# A minibinder on the surface of ribosomal protein L31

The surface that the binder covered on 60S ribosomal protein L31, from Basidiomycota, was formed by helices, neighbouring strands and loops, and it mixed hydrophobic side chains with polar and charged ones. The binder, 64 residues long, met it with three strands and a helix.

Target sequence: MAPTPKQGSKKRVRTALKDVVTREYTVHLQKFVRDKQFKKRTPTAIKGIILFAQRHMGTKDVRIDPKLNEAVWAKGVRYPPRRIRIRLERKRNDDEDAKEKLYTYATHVAGITNFHGLENEVIDAE

Starting binder: GLEDLKVKGYVYLGSAKVGDYTLYFFYNPKTNQYINFLIPDSDESEIIKELEKRVEEYVKKLEQ

Modelled complex:
């Protein structure tokens, strides 16, 4: 019996460079705000979400859905949530005036009361 | 100017730098709601136009 030839080394081929990607993350806002005076905690949390999205999605342009914004600001300027689950969607920017080809849209994943054990997920549209 | 900007009841509060973008904050005292927009740095007149557009789009999205 001749041994089965090894698979030729499969090229590590990206079958497509997907510009459009959806991912979910739990963001630990406490890390961003722990050293801030109370009057600046929620604005700092918003900035933290933006920096997080830029890092994980690779876009400079980040836009926050109204419902996510409401969730972060819900207890006023001093008391952002400690953790928040968000969905980040990278989308094409079709505006001819746009500075960037892609942007990230952040939405809230509501109804999470226990963040223990939640993992980051990639949710590709099929 | 930007300090006097008011759109659809939202009043400019301030901003924070994020690289070559700036994060702008607004507050609506009638609804007690805060909103924010990340805008690439540019001329103040262009920033004001973009912020007006963003606030209007935000309000439309709430009406869905």
């Amino acid at each position: 019996m001749a041994p089965t030839p090894k698979q030729g080394s499969k090229k590590r081929v990206r079958t497509a460079l997907k510009d459009v990607v959806t991912r979910e993350y739990t963001v630990h806002l406490q890390k961003f705000v722990r050293d801030k005076q109370f009057k600046k905690r929620t604005p700092t949390a918003i900035k933290g979400i933006i920096l997080f999205a830029q890092r994980h999605m690779g876009t400079k342009d980040v836009r926050i859905d109204p419902k996510l914004n409401e969730a972060v600001w819900a207890k006023g300027v001093r008391y952002p949530p400690r953790r928040i689950r968000i969905r980040l969607e990278r989308k094409r920017n079709d505006d001819e005036d746009a500075k960037e080809k892609l942007y990230t849209y952040a939405t809230h994943v509501a109804g999470i009361t226990n963040f223990h054990g939640l993992e980051n997920e990639v949710i590709d549209a099929e | 100017g930007l300090e006097d900007l008011k759109v659809k009841g939202y009043v400019y509060l301030g901003s924070a730098k994020v690289g070559d973008y700036t994060l702008y904050f607004f507050y609506n005292p009638k609804t007690n709601q805060y909103i924010n927009f990340l805008i690439p740095d540019s001329d103040e007149s262009e920033i004001i136009k973009e912020l007006e557009k963003r606030v209007e789009e935000y309000v439309k999205k709430l009406e869905q």

Nothing here was measured: the structures were computed, and every binding outcome was inferred from them. Each mutant was made from, and compared with, the best design up to that point, called the baseline.

## The binder's helix and second strand

The E52R/K61L/E63Q mutant's predicted binding paralleled that of the baseline, the starting design, which stayed in place. All three replacements lay in the binder's helix, where positions 52 and 63 had no lasting target contact before or after. Lys61 had rested against the target's Pro66 and hydrogen-bonded to its Tyr105. Leucine kept only the proline contact, suggesting that the bond was dispensable.

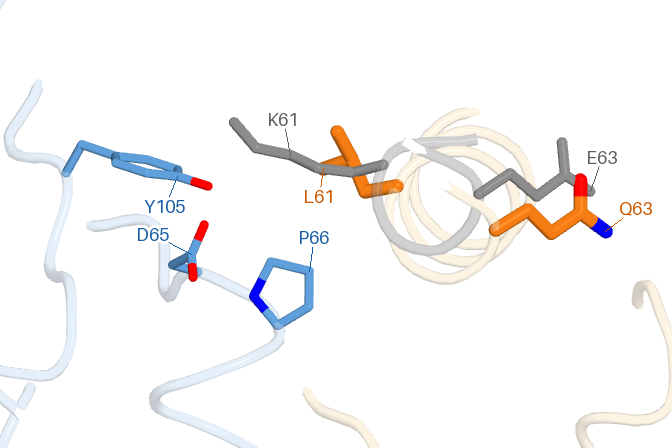
K61L and E63Q near the target's Asp65, Pro66 and Tyr105, with old side chains in gray, new ones in orange and target residues in blue. Each close-up shows one of several predicted models, with close polar atoms joined by dashes; the text follows the consensus of the predictions, so the two can differ.

Judged against the baseline, the L23M mutant's modelled hold was far looser. Leu23, in the second strand, had lain against the target's Ile46, Lys47 and Ile50. Methionine lost Ile46, and the binder's Asn36 lost its hydrogen bond to the target's Trp73. A new backbone bond between binder Asp41 and target Lys99 did not compensate. Branched leucine may have fitted this patch better than a longer, more flexible chain.

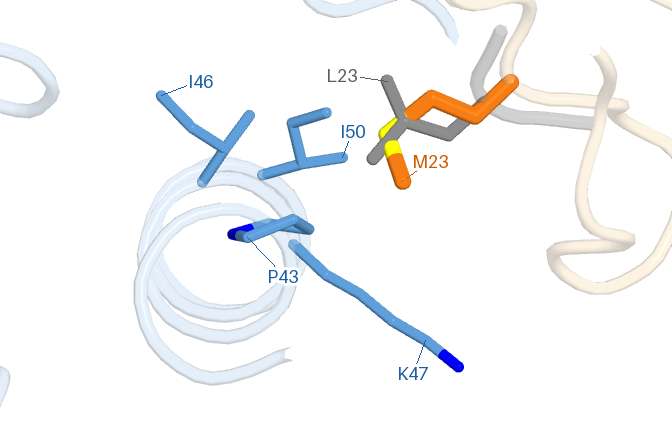
L23M beside the target's Pro43, Ile46, Lys47 and Ile50.

F25V/Y34Q/K53E conferred greatly diminished predicted binding. Phe25, in the second strand, had spanned the target's Pro43, Ile46 and Trp73, but the smaller valine held none of them. Gln34, in the third strand, kept tyrosine's contacts and added a backbone bond to Trp73, while helix position 53 remained unengaged. The binder's Gln33 gained contact with Trp73, but its Lys17 and Val18 let go of the target's Lys47, and Leu23 let go of Ile46. Removing the phenylalanine ring was a plausible cause, though it was not tested alone.

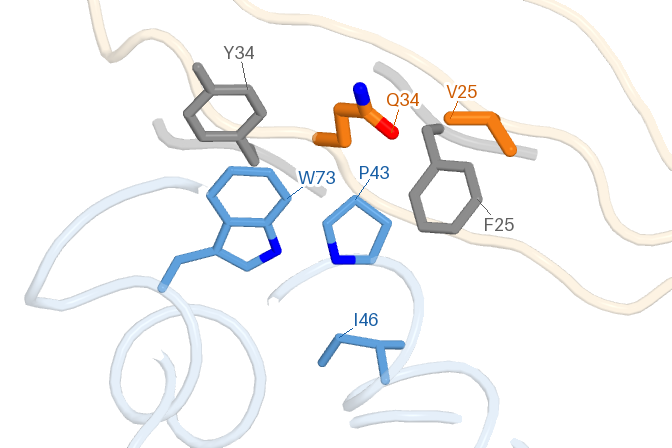
Y34Q and F25V with the target's Pro43, Ile46 and Trp73.

## Across the binder's sheet

The I35S mutant was predicted to bind about as well as the baseline and was not kept. Isoleucine and serine alike only grazed the target's Asn69 from the third strand, which probably explains why size and polarity mattered little there.

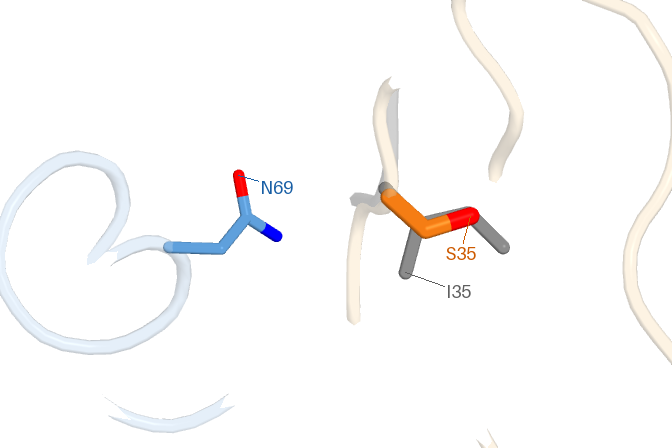
I35S next to the target's Asn69.

The G14F mutant's computed hold was far looser than the baseline's. Gly14, in the first strand, had made no persistent target contact. With phenylalanine there, the binder could not be placed reliably on the target, leaving no trustworthy contacts to explain the drop.

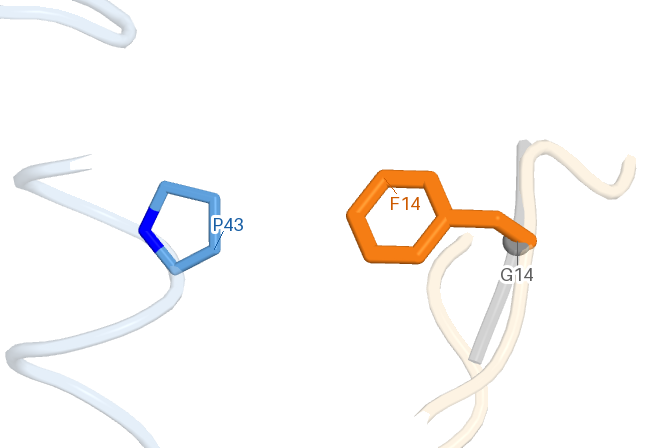
G14F near the target's Pro43, with the mutant laid onto the earlier design's pose.

D20I/N36D/L62V also conferred much weaker predicted binding, and its position on the target was uncertain. Isoleucine could not make the salt bridge from the binder's loop residue Asp20 to the target's Lys60. Aspartate put a charge where third-strand Asn36 had touched the target's Ile46 and hydrogen-bonded to Asn69 and Trp73. Valine shortened the helix residue Leu62, which had only brushed the target's Pro66 and Glu70. The lost bridge or a charge beside hydrophobic groups could each have been costly, but the effects could not be separated.

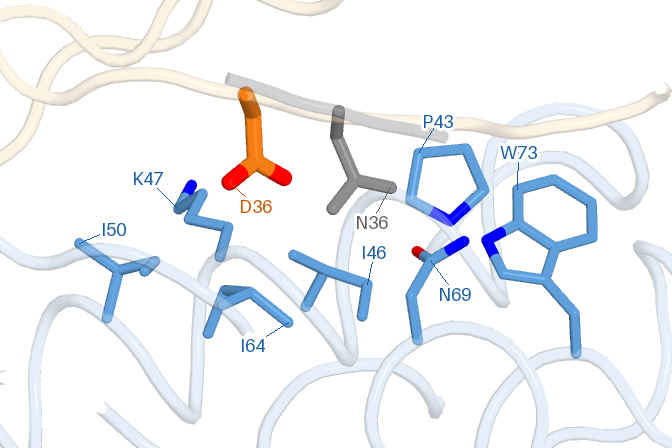
N36D among the target's Pro43, Ile46, Lys47, Ile50, Ile64, Asn69 and Trp73.

The N36F mutant's predicted binding underperformed the baseline by a wide margin. Phenylalanine touched the target's Ile46, Ile64 and Asn69 but gave up asparagine's hydrogen bonds. Although the binder's Arg54 came to rest on the target's Arg63, Leu23 lost Ile46 and Phe25 lost Trp73. The large ring may have crowded the space between sheet and target.

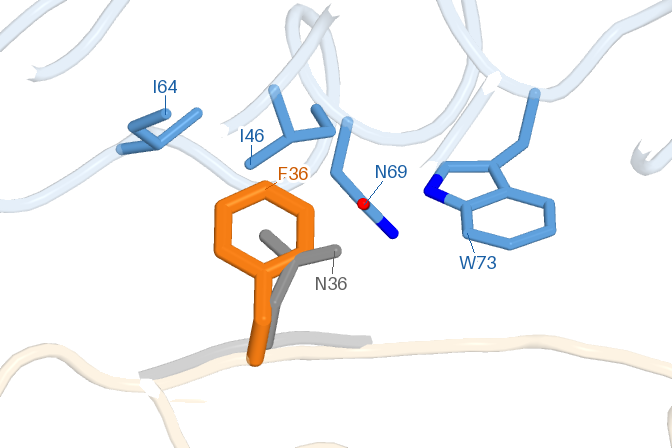
N36F with the target's Ile46, Ile64, Asn69 and Trp73.

The N36L mutant's modelled hold was likewise far looser. Leucine made no hydrogen bonds and touched only the target's Ile46. The binder's Leu23 and Phe25 lost the same contacts as with N36F, and Leu38 also parted from the target's Val62. Hydrophobicity alone was apparently not enough at position 36.

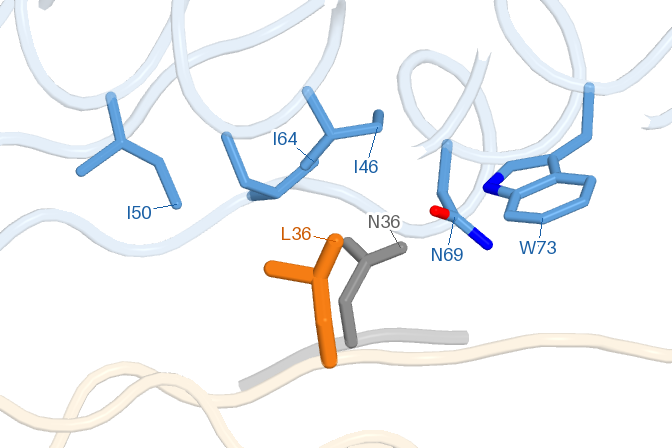
N36L with the target's Ile46, Ile50, Ile64, Asn69 and Trp73.

F25N/R54K/K61S conferred sharply diminished predicted binding, with no dependable arrangement of the complex. Asparagine put a small polar group where Phe25 had covered the target's Pro43, Ile46 and Trp73. In the helix, Lys54 kept a positive charge where arginine had sat near the target's Arg63, and Ser61 shortened the side chain that had reached Pro66 and Tyr105. Loss of Phe25 was again a suspect, and again was not isolated.

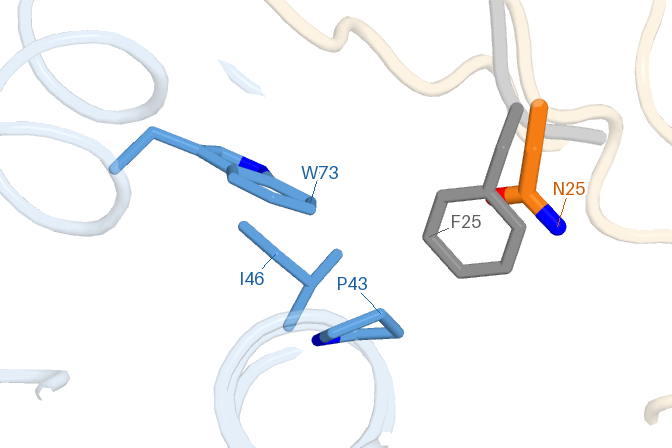
F25N facing the target's Pro43, Ile46 and Trp73.

The E3H/G14F/Y34R mutant outperformed the baseline in predicted binding and took its place. Loop position 3 stayed clear of the target. Phe14 now lay against the target's Pro43, a natural partner for an aromatic ring. Arg34 retained tyrosine's backbone bond to the target's Asn69 and its contact with Trp73. Since G14F alone had fared so poorly, its effect evidently depended on the accompanying replacements, and none could be credited individually.

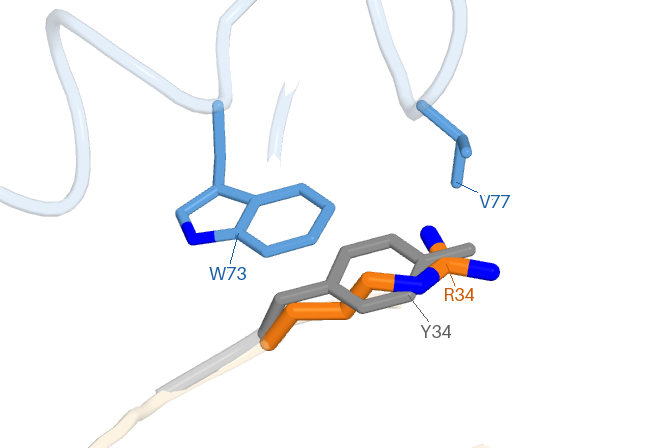
Y34R beside the target's Trp73 and Val77.

Judged against this new baseline, the N36P mutant's predicted hold was firmer, and it became the baseline in turn. Proline gave up the hydrogen bonds to the target's Asn69 and Trp73 and nestled against Ile46, Ile64 and Asn69. Phenylalanine had touched the same residues, so the contacts alone did not explain the gain. Proline's compact, rigid ring may have fitted where bulkier groups did not, although those had been tested on the earlier baseline.

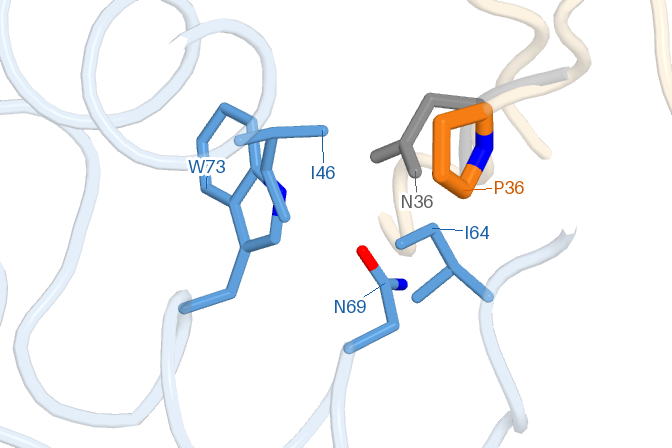
N36P with the target's Ile46, Ile64, Asn69 and Trp73.

## The edges of the interface

K61L conferred no appreciable change in predicted binding and was not adopted. Leucine again kept the contact with the target's Pro66 and lost the hydrogen bond to Tyr105. Made alone, the replacement supported the inference that this bond contributed little.

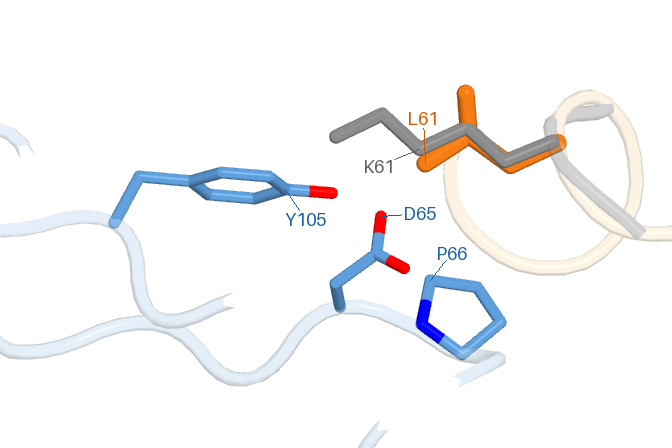
K61L near the target's Asp65, Pro66 and Tyr105.

The F14M mutant's computed binding paralleled the baseline's, so phenylalanine stayed. Methionine also lay against the target's Pro43, suggesting that a nonpolar side chain could serve there without being aromatic.

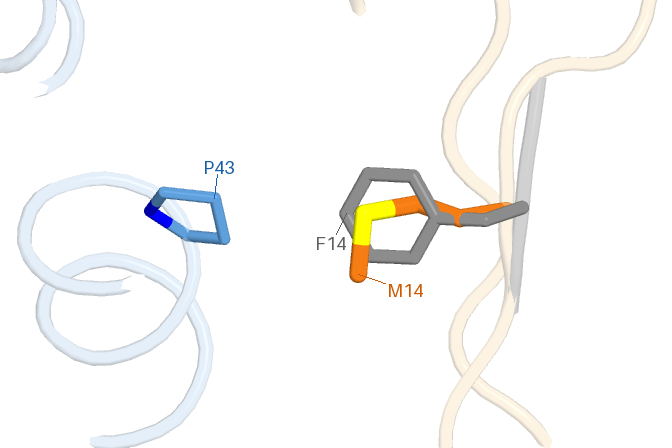
F14M against the target's Pro43.

The R34M mutant's modelled hold was neither firmer nor looser, and arginine was retained. Methionine preserved the backbone bond to the target's Asn69 and the contact with Trp73. Arginine's long hydrocarbon stem therefore seemed more relevant than its charge.

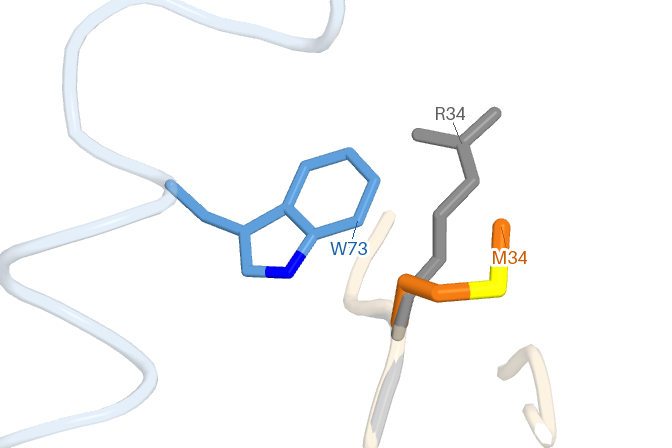
R34M against the target's Trp73.

L62M conferred improved predicted binding and was carried into the baseline. By this stage the binder's Leu62 rested on the target's Pro66, and methionine did the same. No new partner explained the gain, though the flexible side chain may have settled more closely over the proline ring.

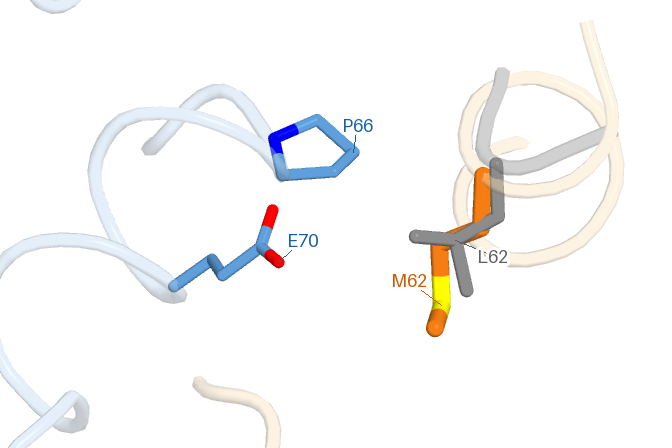
L62M near the target's Pro66 and Glu70.

The K53L mutant was predicted to match the baseline, which was left unchanged. Helix residue Lys53 had by now formed a salt bridge with the target's loop residue Asp95, whereas leucine made no lasting contact. Exposed salt bridges often add little because water competes for both charges, which may have applied here.

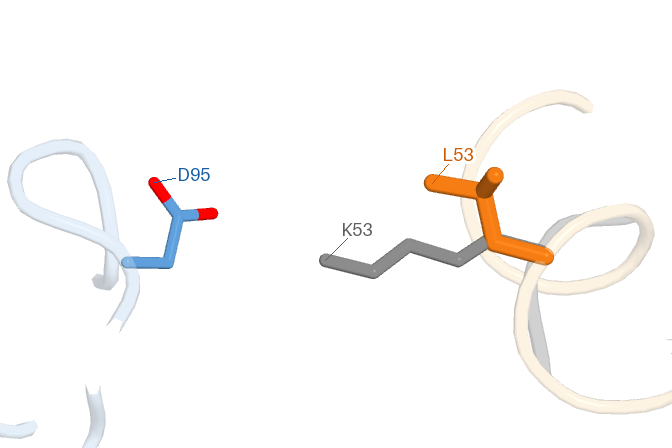
K53L near the target's Asp95.

Judged against the baseline, the V18I mutant's expected hold was about the same, so valine remained. From the first strand, the larger isoleucine kept the target's Lys47 and also reached Ile50. However, the binder's Lys17 lost its backbone bond to Lys47, Leu38 lost Ile50, and Pro40 lost the target's Lys99. The gain and losses may have cancelled.

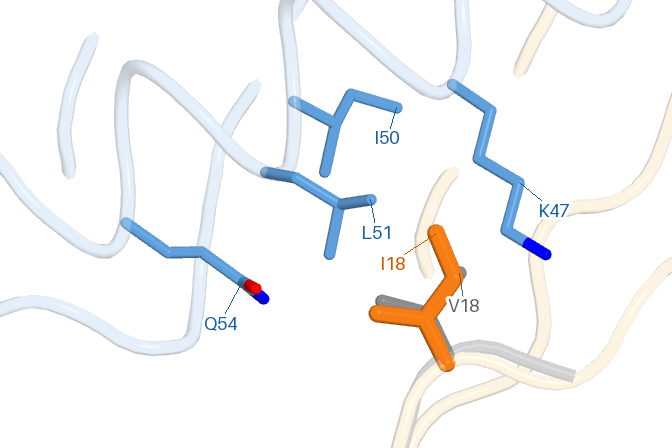
V18I with the target's Lys47, Ile50, Leu51 and Gln54.

## The interface as a whole

The best design carried E3H/G14F/Y34R/N36P/L62M. It was predicted to bind far better than the starting design, and its interface was modelled with confidence.

Final binder: GLHDLKVKGYVYLFSAKVGDYTLYFFYNPKTNQRIPFLIPDSDESEIIKELEKRVEEYVKKMEQ

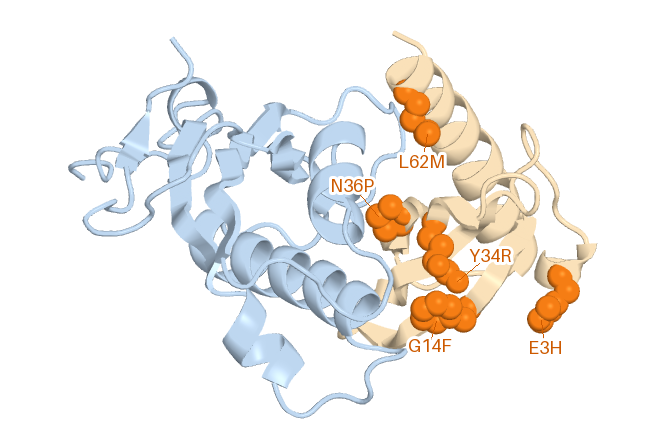
The whole final complex, with the target in pale blue, the binder in pale orange and side chains that differ from the start as orange spheres.

The predictions favored nonpolar cover over the target's Pro43, Ile46, Ile50 and Ile64. On the binder, that meant leucine at 23, compact proline at 36 and probably phenylalanine at 25. Position 14 accepted phenylalanine or methionine against Pro43, but only in designs that also carried other replacements. Position 34 suited a long side chain against the target's Trp73, charged or not, with a backbone bond to Asn69. Over the target's Pro66, methionine was preferred to leucine at 62, while lysine or leucine served at 61.

The side-chain polar contacts of the binder's Lys53 and Lys61 appeared optional. Its Asp20 bridge to the target's Lys60 and its Tyr58 contacts with Pro66 and Asn69 persisted, but their individual worth was untested. The predictions argued against methionine at 23, leucine or phenylalanine at 36, and G14F on its own. Less certainly, since these came with other replacements, they also disfavored small side chains at 25 and a negative charge at 36.